# Side-chain edits in a minibinder against a PspA-associated protein

The target is a PspA-associated domain-containing protein from Methanomicrobia, or possibly one domain of it.

Target sequence: MIIRIMGEGQYRISSALLDDLNVIDNNIVERVAKEDEAGLKEELSRLIATIKAKGEPLDPKEIVESEVIVPPGDLTLAEAARVFRGSGLIED

The starting design, a 64-residue minibinder: SVTITINGEPYVFVTDDPELVEYANIIQDLHDKLKAEGKSDEEIMKILGDAIWELEFLVLRANQ

Modelled complex:
């Protein structure tokens, strides 16, 4: 799986990590639904840190197809309306 | 401002940020290469769609 982090490039993620990432993604969806901006930022930062810690970075000069795009960890609620398209970042 | 044309559609990015302008040019160059290789519009958007959206978001944020 290839995940693009806005402004930070693309990462290859093992399928073994999907359950961990889905838990964080579900928390993000809940924070947005509750209009909890601080909680949104916290969970987004946690998702990004997990991807960067456990993912394999790809060459930033090569644009490849990604399955998921992750916004930056300081995303505001106003910006969230432009990023989310009805559900979480990771579709099962 | 920089404008790129992807699959015949213009995308206008209102920015003077040289890193964002360079990224727009990278996207255009890759699109032109993929077209020359005979890739379909659908294949091109699968490759470039998230990068275009990333650039749109980064330009929007830079203008706030």
């Amino acid at each position: 799986m290839i995940i693009r982090i806005m402004g930070e490039g693309q990462y290859r993620i093992s399928s073994a990590l999907l359950d961990d990432l889905n838990v964080i993604d579900n928390n993000i969806v809940e924070r947005v639904a509750k209009e909890d901006e601080a909680g949104l930022k916290e969970e987004l930062s946690r998702l990004i840190a997990t991807i960067k810690a456990k993912g394999e970075p790809l060459d930033p000069k090569e644009i490849v197809e990604s399955e998921v795009i992750v916004p930056p960890g300081d995303l505001t609620l106003a910006e969230a309306a432009r990023v989310f398209r009805g559900s979480g970042l990771i579709e099962d | 401002s920089v404008t790129i044309t992807i699959n015949g559609e213009p995308y206008v990015f209102v920015t003077d940020d040289p890193e964002l302008v360079e990224y727009a040019n990278i996207i255009q160059d890759l699109h032109d290469k993929l077209k020359a290789e005979g890739k379909s519009d659908e294949e091109i958007m699968k490759i470039l769609g998230d990068a275009i959206w990333e650039l749109e978001f980064l330009v929007l944020r830079a203008n706030q």

The target's site centres on a nonpolar surface formed by M6, I69, P72, L75 and V83, with R4 alongside. On one flank lie the acidic D74 and E79, and on the other a loop carrying I63, V64, E65 and S66. The binder's second helix makes most of the contacts, while its first reaches R4 and I63.

All structures and binding effects here are computed, not measured. Each variant is made from the best design so far and compared with it.

## 1. L30S

In the binder's first helix, L30 rests against the target's I63. Carrying L30S, the binder is predicted to bind better than the starting design, and the edit is kept.

Serine only grazes I63, but binder residues I47 and L48 now pack there, and I26 reaches the target's K61. A few contacts lapse, including a hydrogen bond from binder R61 to the target's D74 backbone. Removing the branched leucine may let this loop settle differently against the helices.

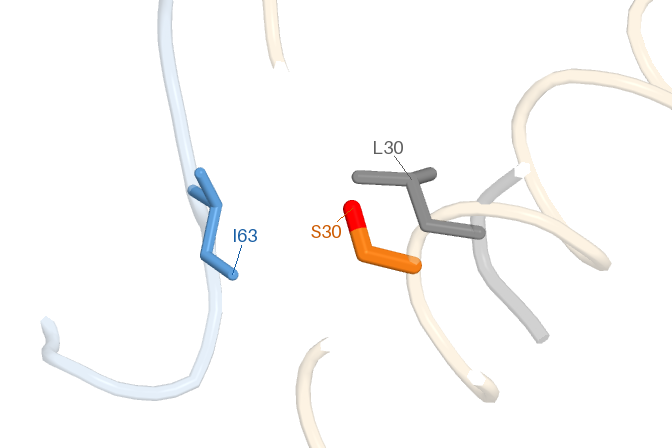
L30S beside the target's I63, with the old side chain gray, the new one orange and target residues blue. Each close-up shows one of several predicted models, with close polar atoms joined by dashes; the text counts only contacts that most of the models share.

## 2. R61K

R61, in the binder's second helix, forms salt bridges with the target's D74 and E79. Predicted affinity for the R61K variant stays about the same, so arginine remains.

Lysine keeps both bridges, lies against P72 and E79, and hydrogen-bonds to the D74 backbone. The extra contacts bring no clear gain, suggesting that what counts is a positive charge within reach of the acidic pair.

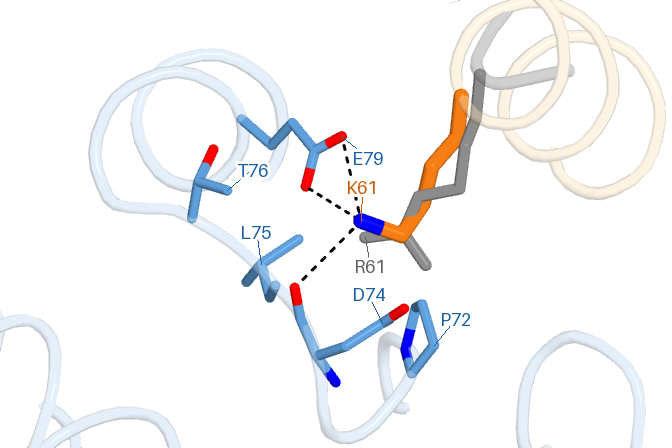
R61K with target residues P72, D74, L75, T76 and E79.

## 3. R61N

Asparagine now replaces the same arginine that bridges to the target's D74 and E79. R61N yields a binder expected to grip less firmly than the best design so far.

The variant cannot be placed reliably on the target, so its contacts are unknown. A short, neutral amide cannot form salt bridges, which is the likely cost.

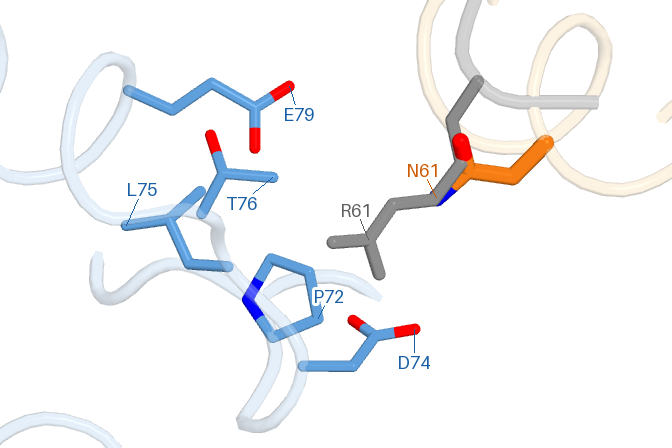
R61N near the target's P72, D74, L75, T76 and E79.

## 4. E54F

From the middle of the binder's second helix, E54 pairs with the target's R4, packs against M6 and hydrogen-bonds to the G7 backbone. With E54F, the binder is predicted to bind far worse than the best design so far.

No trustworthy bound arrangement emerges. Phenylalanine could in principle pack against methionine, but it offers neither the charge nor the hydrogen-bonding oxygens that this spot appears to need.

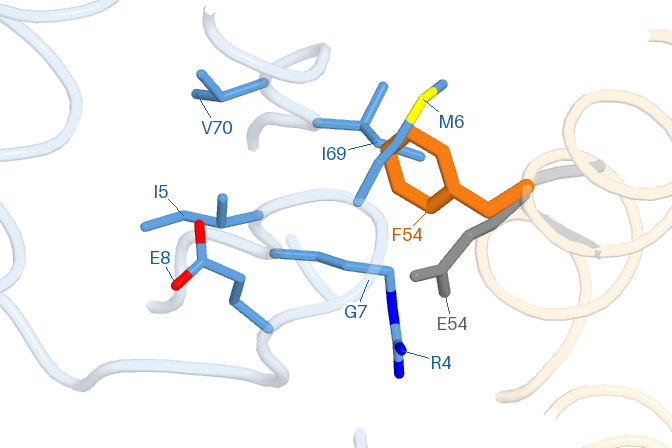
E54F laid onto the earlier design's pose, with target residues including R4, M6, G7 and I69.

## 5. K46R

K46, in the binder's second helix, just brushes the target's E65. Computed affinity for the K46R variant is essentially unchanged, and lysine stays.

Arginine lies more fully against E65, though without forming a salt bridge. Exchanging one long, flexible cation for another probably matters little at this edge of the interface.

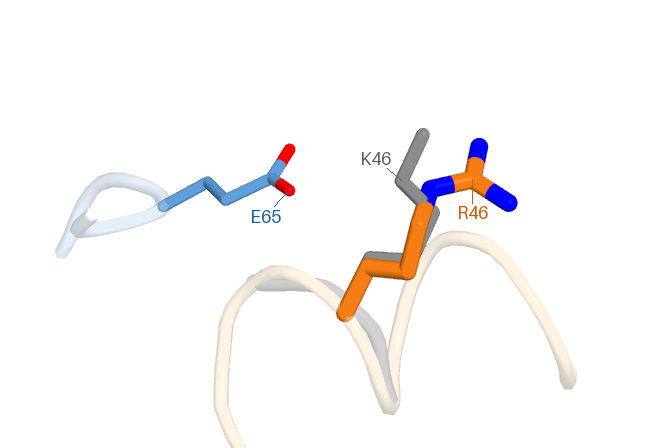
K46R beside the target's E65.

## 6. I27F

In the binder's first helix, I27 makes only glancing contact with the target's I63. I27F gives a binder predicted to hold on about as firmly as the best design so far, and is not carried forward.

The ring packs against I63, and binder Y23 gains hydrogen bonds to the target's backbone at G7 and E8. However, binder I26 loses the target's K61 and I63, and binder A51 also leaves I63. The gains and losses plausibly cancel.

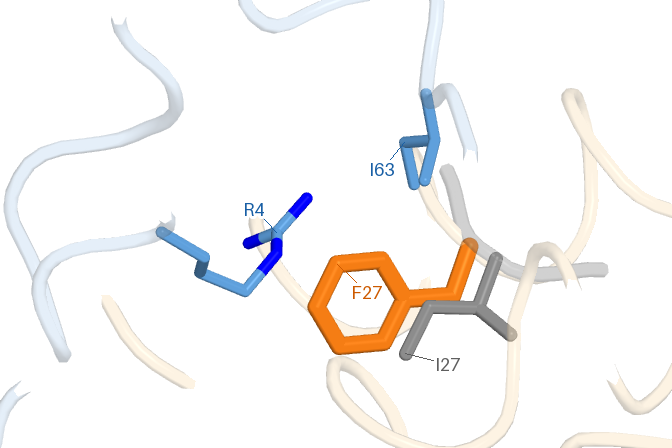
I27F with the target's R4 and I63.

## 7. E54W

Tryptophan takes the place of binder E54, the partner of the target's R4, M6 and G7. Carrying E54W, the binder is expected to bind far worse than the best design so far.

As with phenylalanine, its position on the target is uncertain. Both edits remove the carboxylate and add a bulky ring, so lost polar bonds and crowding are both plausible causes, and these variants cannot separate them.

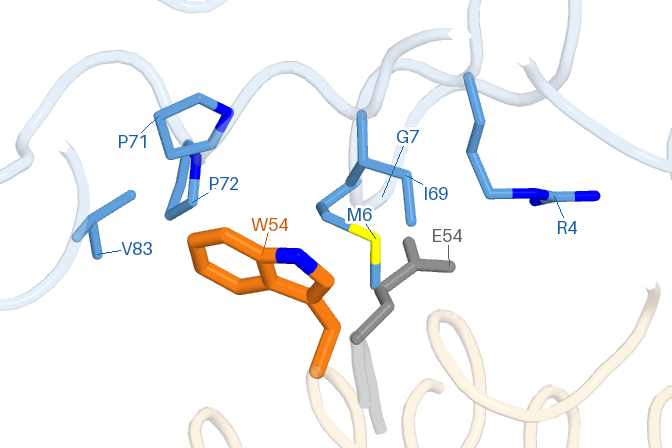
E54W among target residues including R4, M6, G7 and I69.

## 8. A51W

The methyl group of A51, on the binder's second helix, sits against the target's I63. Predicted affinity for the A51W variant goes down.

Tryptophan touches both I63 and R4, but the packing around it changes: binder S30 and L34 meet I63, while I26 and L48 lose it. The large ring seems to force a less favorable fit where alanine allows a close approach.

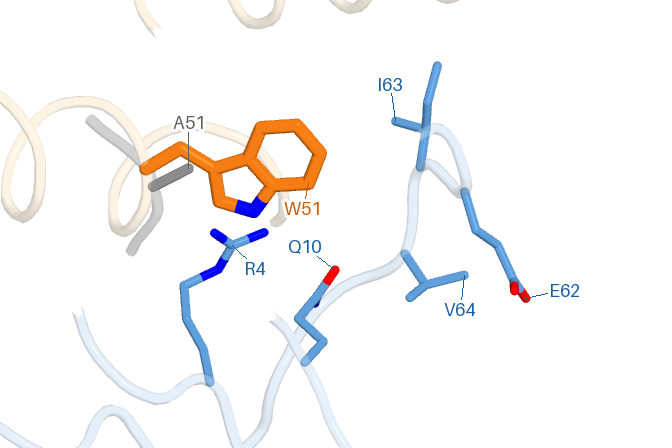
A51W with the target's R4, Q10, E62, I63 and V64.

## 9. D50I

D50, in the binder's second helix, hydrogen-bonds to the target's S66 and leans on I69. D50I yields a binder with a weaker predicted grip than the best design so far.

Isoleucine preserves the I69 contact but cannot bond to S66, and binder F57 slips away from the target's L75. The missing hydrogen bond is the simplest explanation, with added hydrophobic surface apparently no substitute.

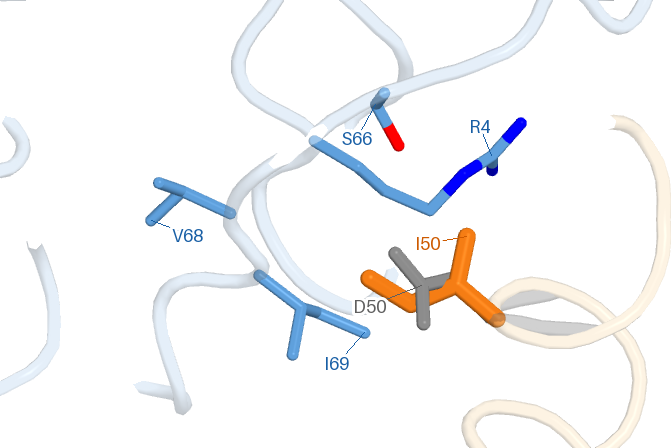
D50I near target residues R4, S66, V68 and I69.

## 10. R61Y

This edit puts tyrosine in place of binder R61, the counter-charge to the target's D74 and E79. With R61Y, modelled binding is far worse than for the best design so far.

The complex is too uncertain to read contacts from. Like asparagine, tyrosine removes the positive charge, and its rigid ring may also be hard to accommodate, which could account for the larger penalty.

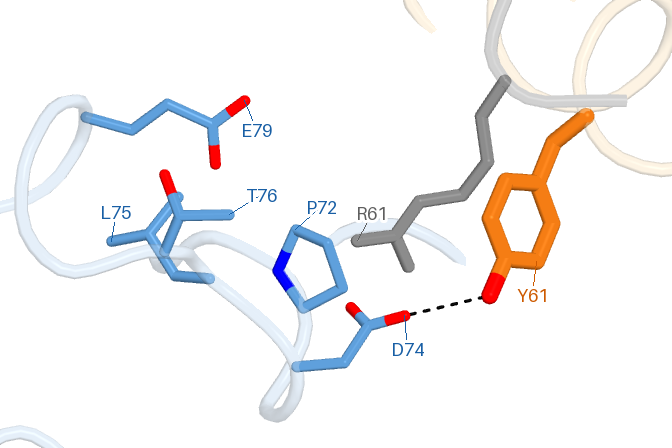
R61Y with the target's P72, D74, L75, T76 and E79.

## 11. K46Y

Binder K46, in marginal contact with the target's E65, becomes tyrosine. Predicted affinity for the K46Y variant falls.

The ring rests on E65, and binder S30 gains contact with the target's I63, so the contacts alone do not explain the drop. Since arginine is tolerated here, a positive charge near E65 may help even without a direct salt bridge.

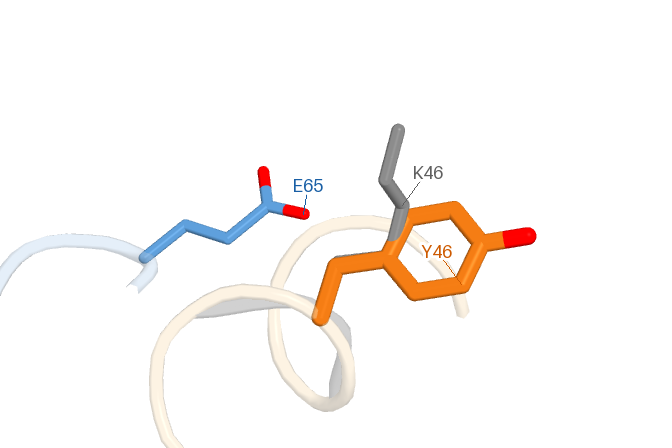
K46Y next to the target's E65.

## 12. I47F

I47, on the binder's second helix, packs against the target's I63 and V64. I47F produces a binder computed to hold the target less firmly than the best design so far.

Although larger, phenylalanine only skims I63, V64 and E65. Binder R61 regains its hydrogen bond to the target's D74 backbone, apparently without compensating. A flat ring probably matches this loop less well than a branched aliphatic side chain.

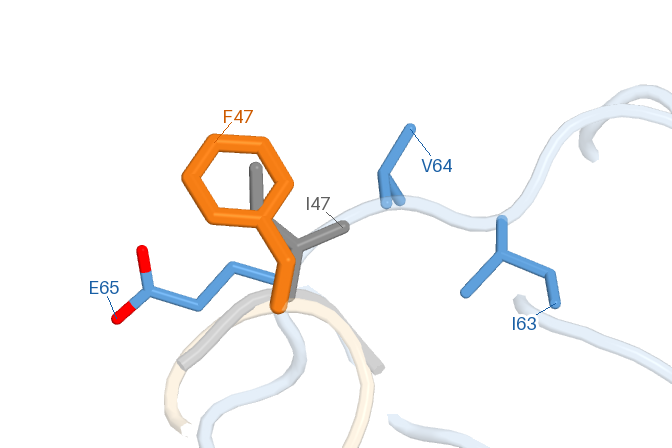
I47F alongside target residues I63, V64 and E65.

## 13. F57I

F57 projects from the binder's second helix onto the target's M6, P72, L75 and E79. Carrying F57I, the binder is predicted to bind far worse than the best design so far.

There is no dependable picture of how this variant sits. Isoleucine is still hydrophobic, so the likely problem is shape and reach: it may be unable to span the surface that the ring covers.

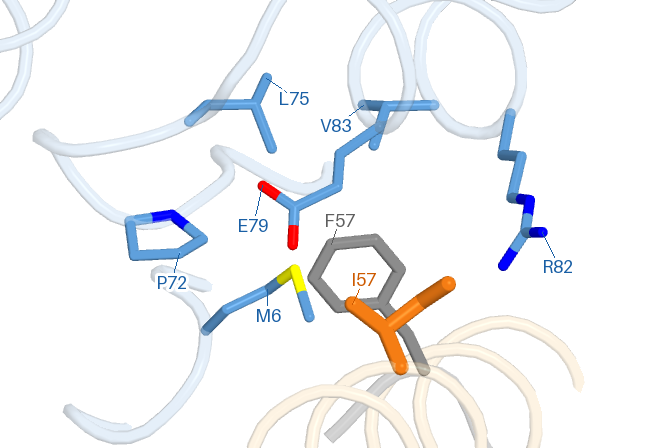
F57I among the target's M6, P72, L75, E79, R82 and V83.

## 14. W53F

One helical turn earlier, binder W53 lies against the target's M6, I69 and V83. Predicted affinity for the W53F variant goes up, and the edit joins L30S in the best design so far.

Phenylalanine keeps M6 and I69 while giving up V83, which binder F57 now reaches. Binder E54 also packs against the target's R4. The smaller ring may let the helix seat more comfortably while still covering the nonpolar centre.

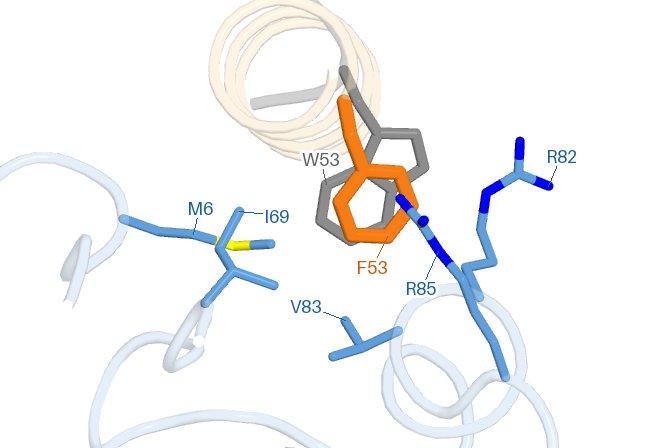
W53F with target residues M6, I69, R82, V83 and R85.

## 15. S30R

Back in the binder's first helix, S30 scarcely reaches the target's I63. S30R yields a binder expected to grip about as firmly as the best design so far, so serine stays.

Arginine forms a salt bridge with the target's E62, hydrogen-bonds to the I63 backbone and packs against that residue, which binder I26 no longer does. The cost of ordering and desolvating a long side chain may offset the new bonds. The result also suggests that size alone is not leucine's drawback here.

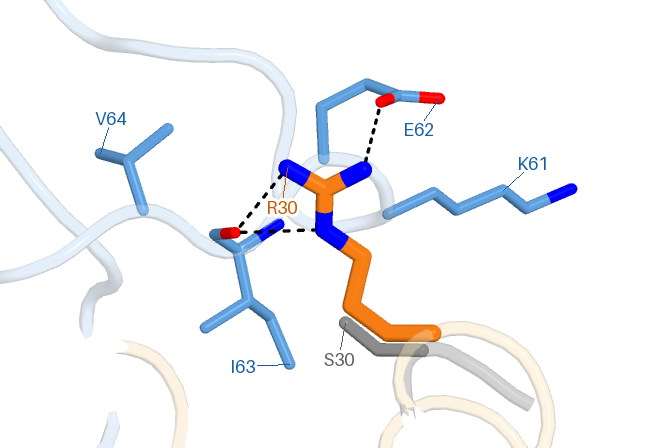
S30R beside the target's K61, E62, I63 and V64.

## 16. R61K

Lysine is tried again at binder position 61, now with W53F present and arginine still bridging to the target's D74 and E79. Carrying R61K, the binder is predicted to bind much like the best design so far, and arginine is retained.

Lysine again keeps both bridges, adding packing against P72 and E79 and a bond to the D74 backbone, while binder D50 loses contact with the target's I69. Either long cation appears to serve.

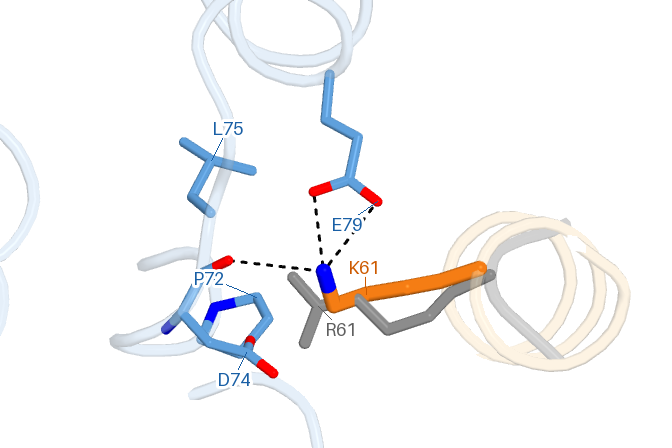
R61K with target residues P72, D74, L75 and E79.

## 17. Y23F

Y23, in the binder's first helix, hydrogen-bonds to the target's R4, and this edit removes its hydroxyl. Predicted affinity for the Y23F variant rises sharply, and the edit is kept.

The ring now makes only slight contact with R4. Binder I47 stops packing against the target's I63, and binder E54 against R4, although its salt bridge survives. These losses do not explain the gain. One possibility is that the hydroxyl costs more to strip of water than its hydrogen bond repays.

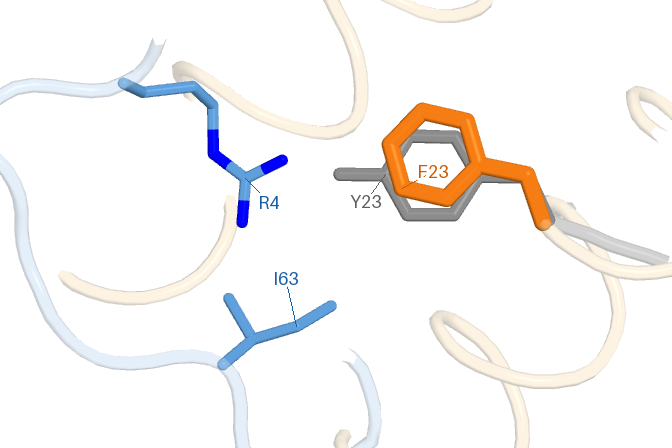
Y23F near the target's R4 and I63.

## The best design and what the target favors

The best design overall combines Y23F, L30S and W53F. It is predicted to bind far better than the start, and its interface is modelled with confidence.

Final sequence: SVTITINGEPYVFVTDDPELVEFANIIQDSHDKLKAEGKSDEEIMKILGDAIFELEFLVLRANQ

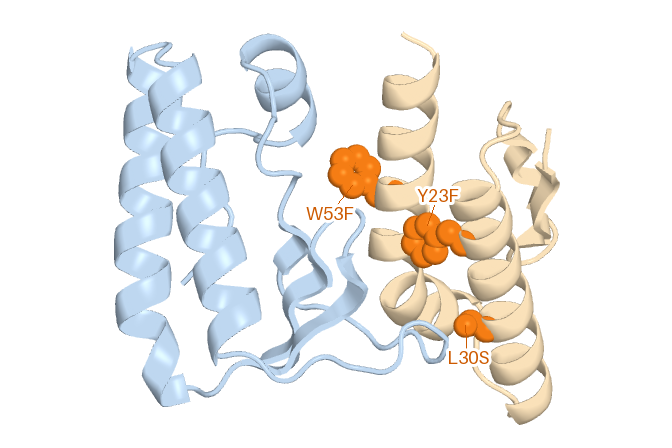
The whole final complex, with the target pale blue, the binder pale orange and side chains that differ from the start as orange spheres.

The predictions favor an interface carried by the binder's second helix, with an aromatic centre and well-matched polar neighbors. Phenylalanine at 53 covers the target's M6 and I69, and phenylalanine at 57 spans M6, P72, L75, E79 and V83. Around them, the preferred binder residues are glutamate at 54 for R4 and the G7 backbone, aspartate at 50 for S66, and arginine or lysine at 61 for D74 and E79.

Along the target's I63 loop, the predictions favor aliphatic packing from binder I26, I47, L48 and A51, a positive charge at 46, and serine or arginine over leucine at 30. Near the target's R4, they strongly prefer phenylalanine to tyrosine at binder position 23.

They argue against aromatic replacements at binder positions 46, 47, 51, 54 and 61, against isoleucine at 50 or 57, and against giving up the salt bridges. Extra contacts alone are a poor guide, since all three retained edits make a side chain smaller.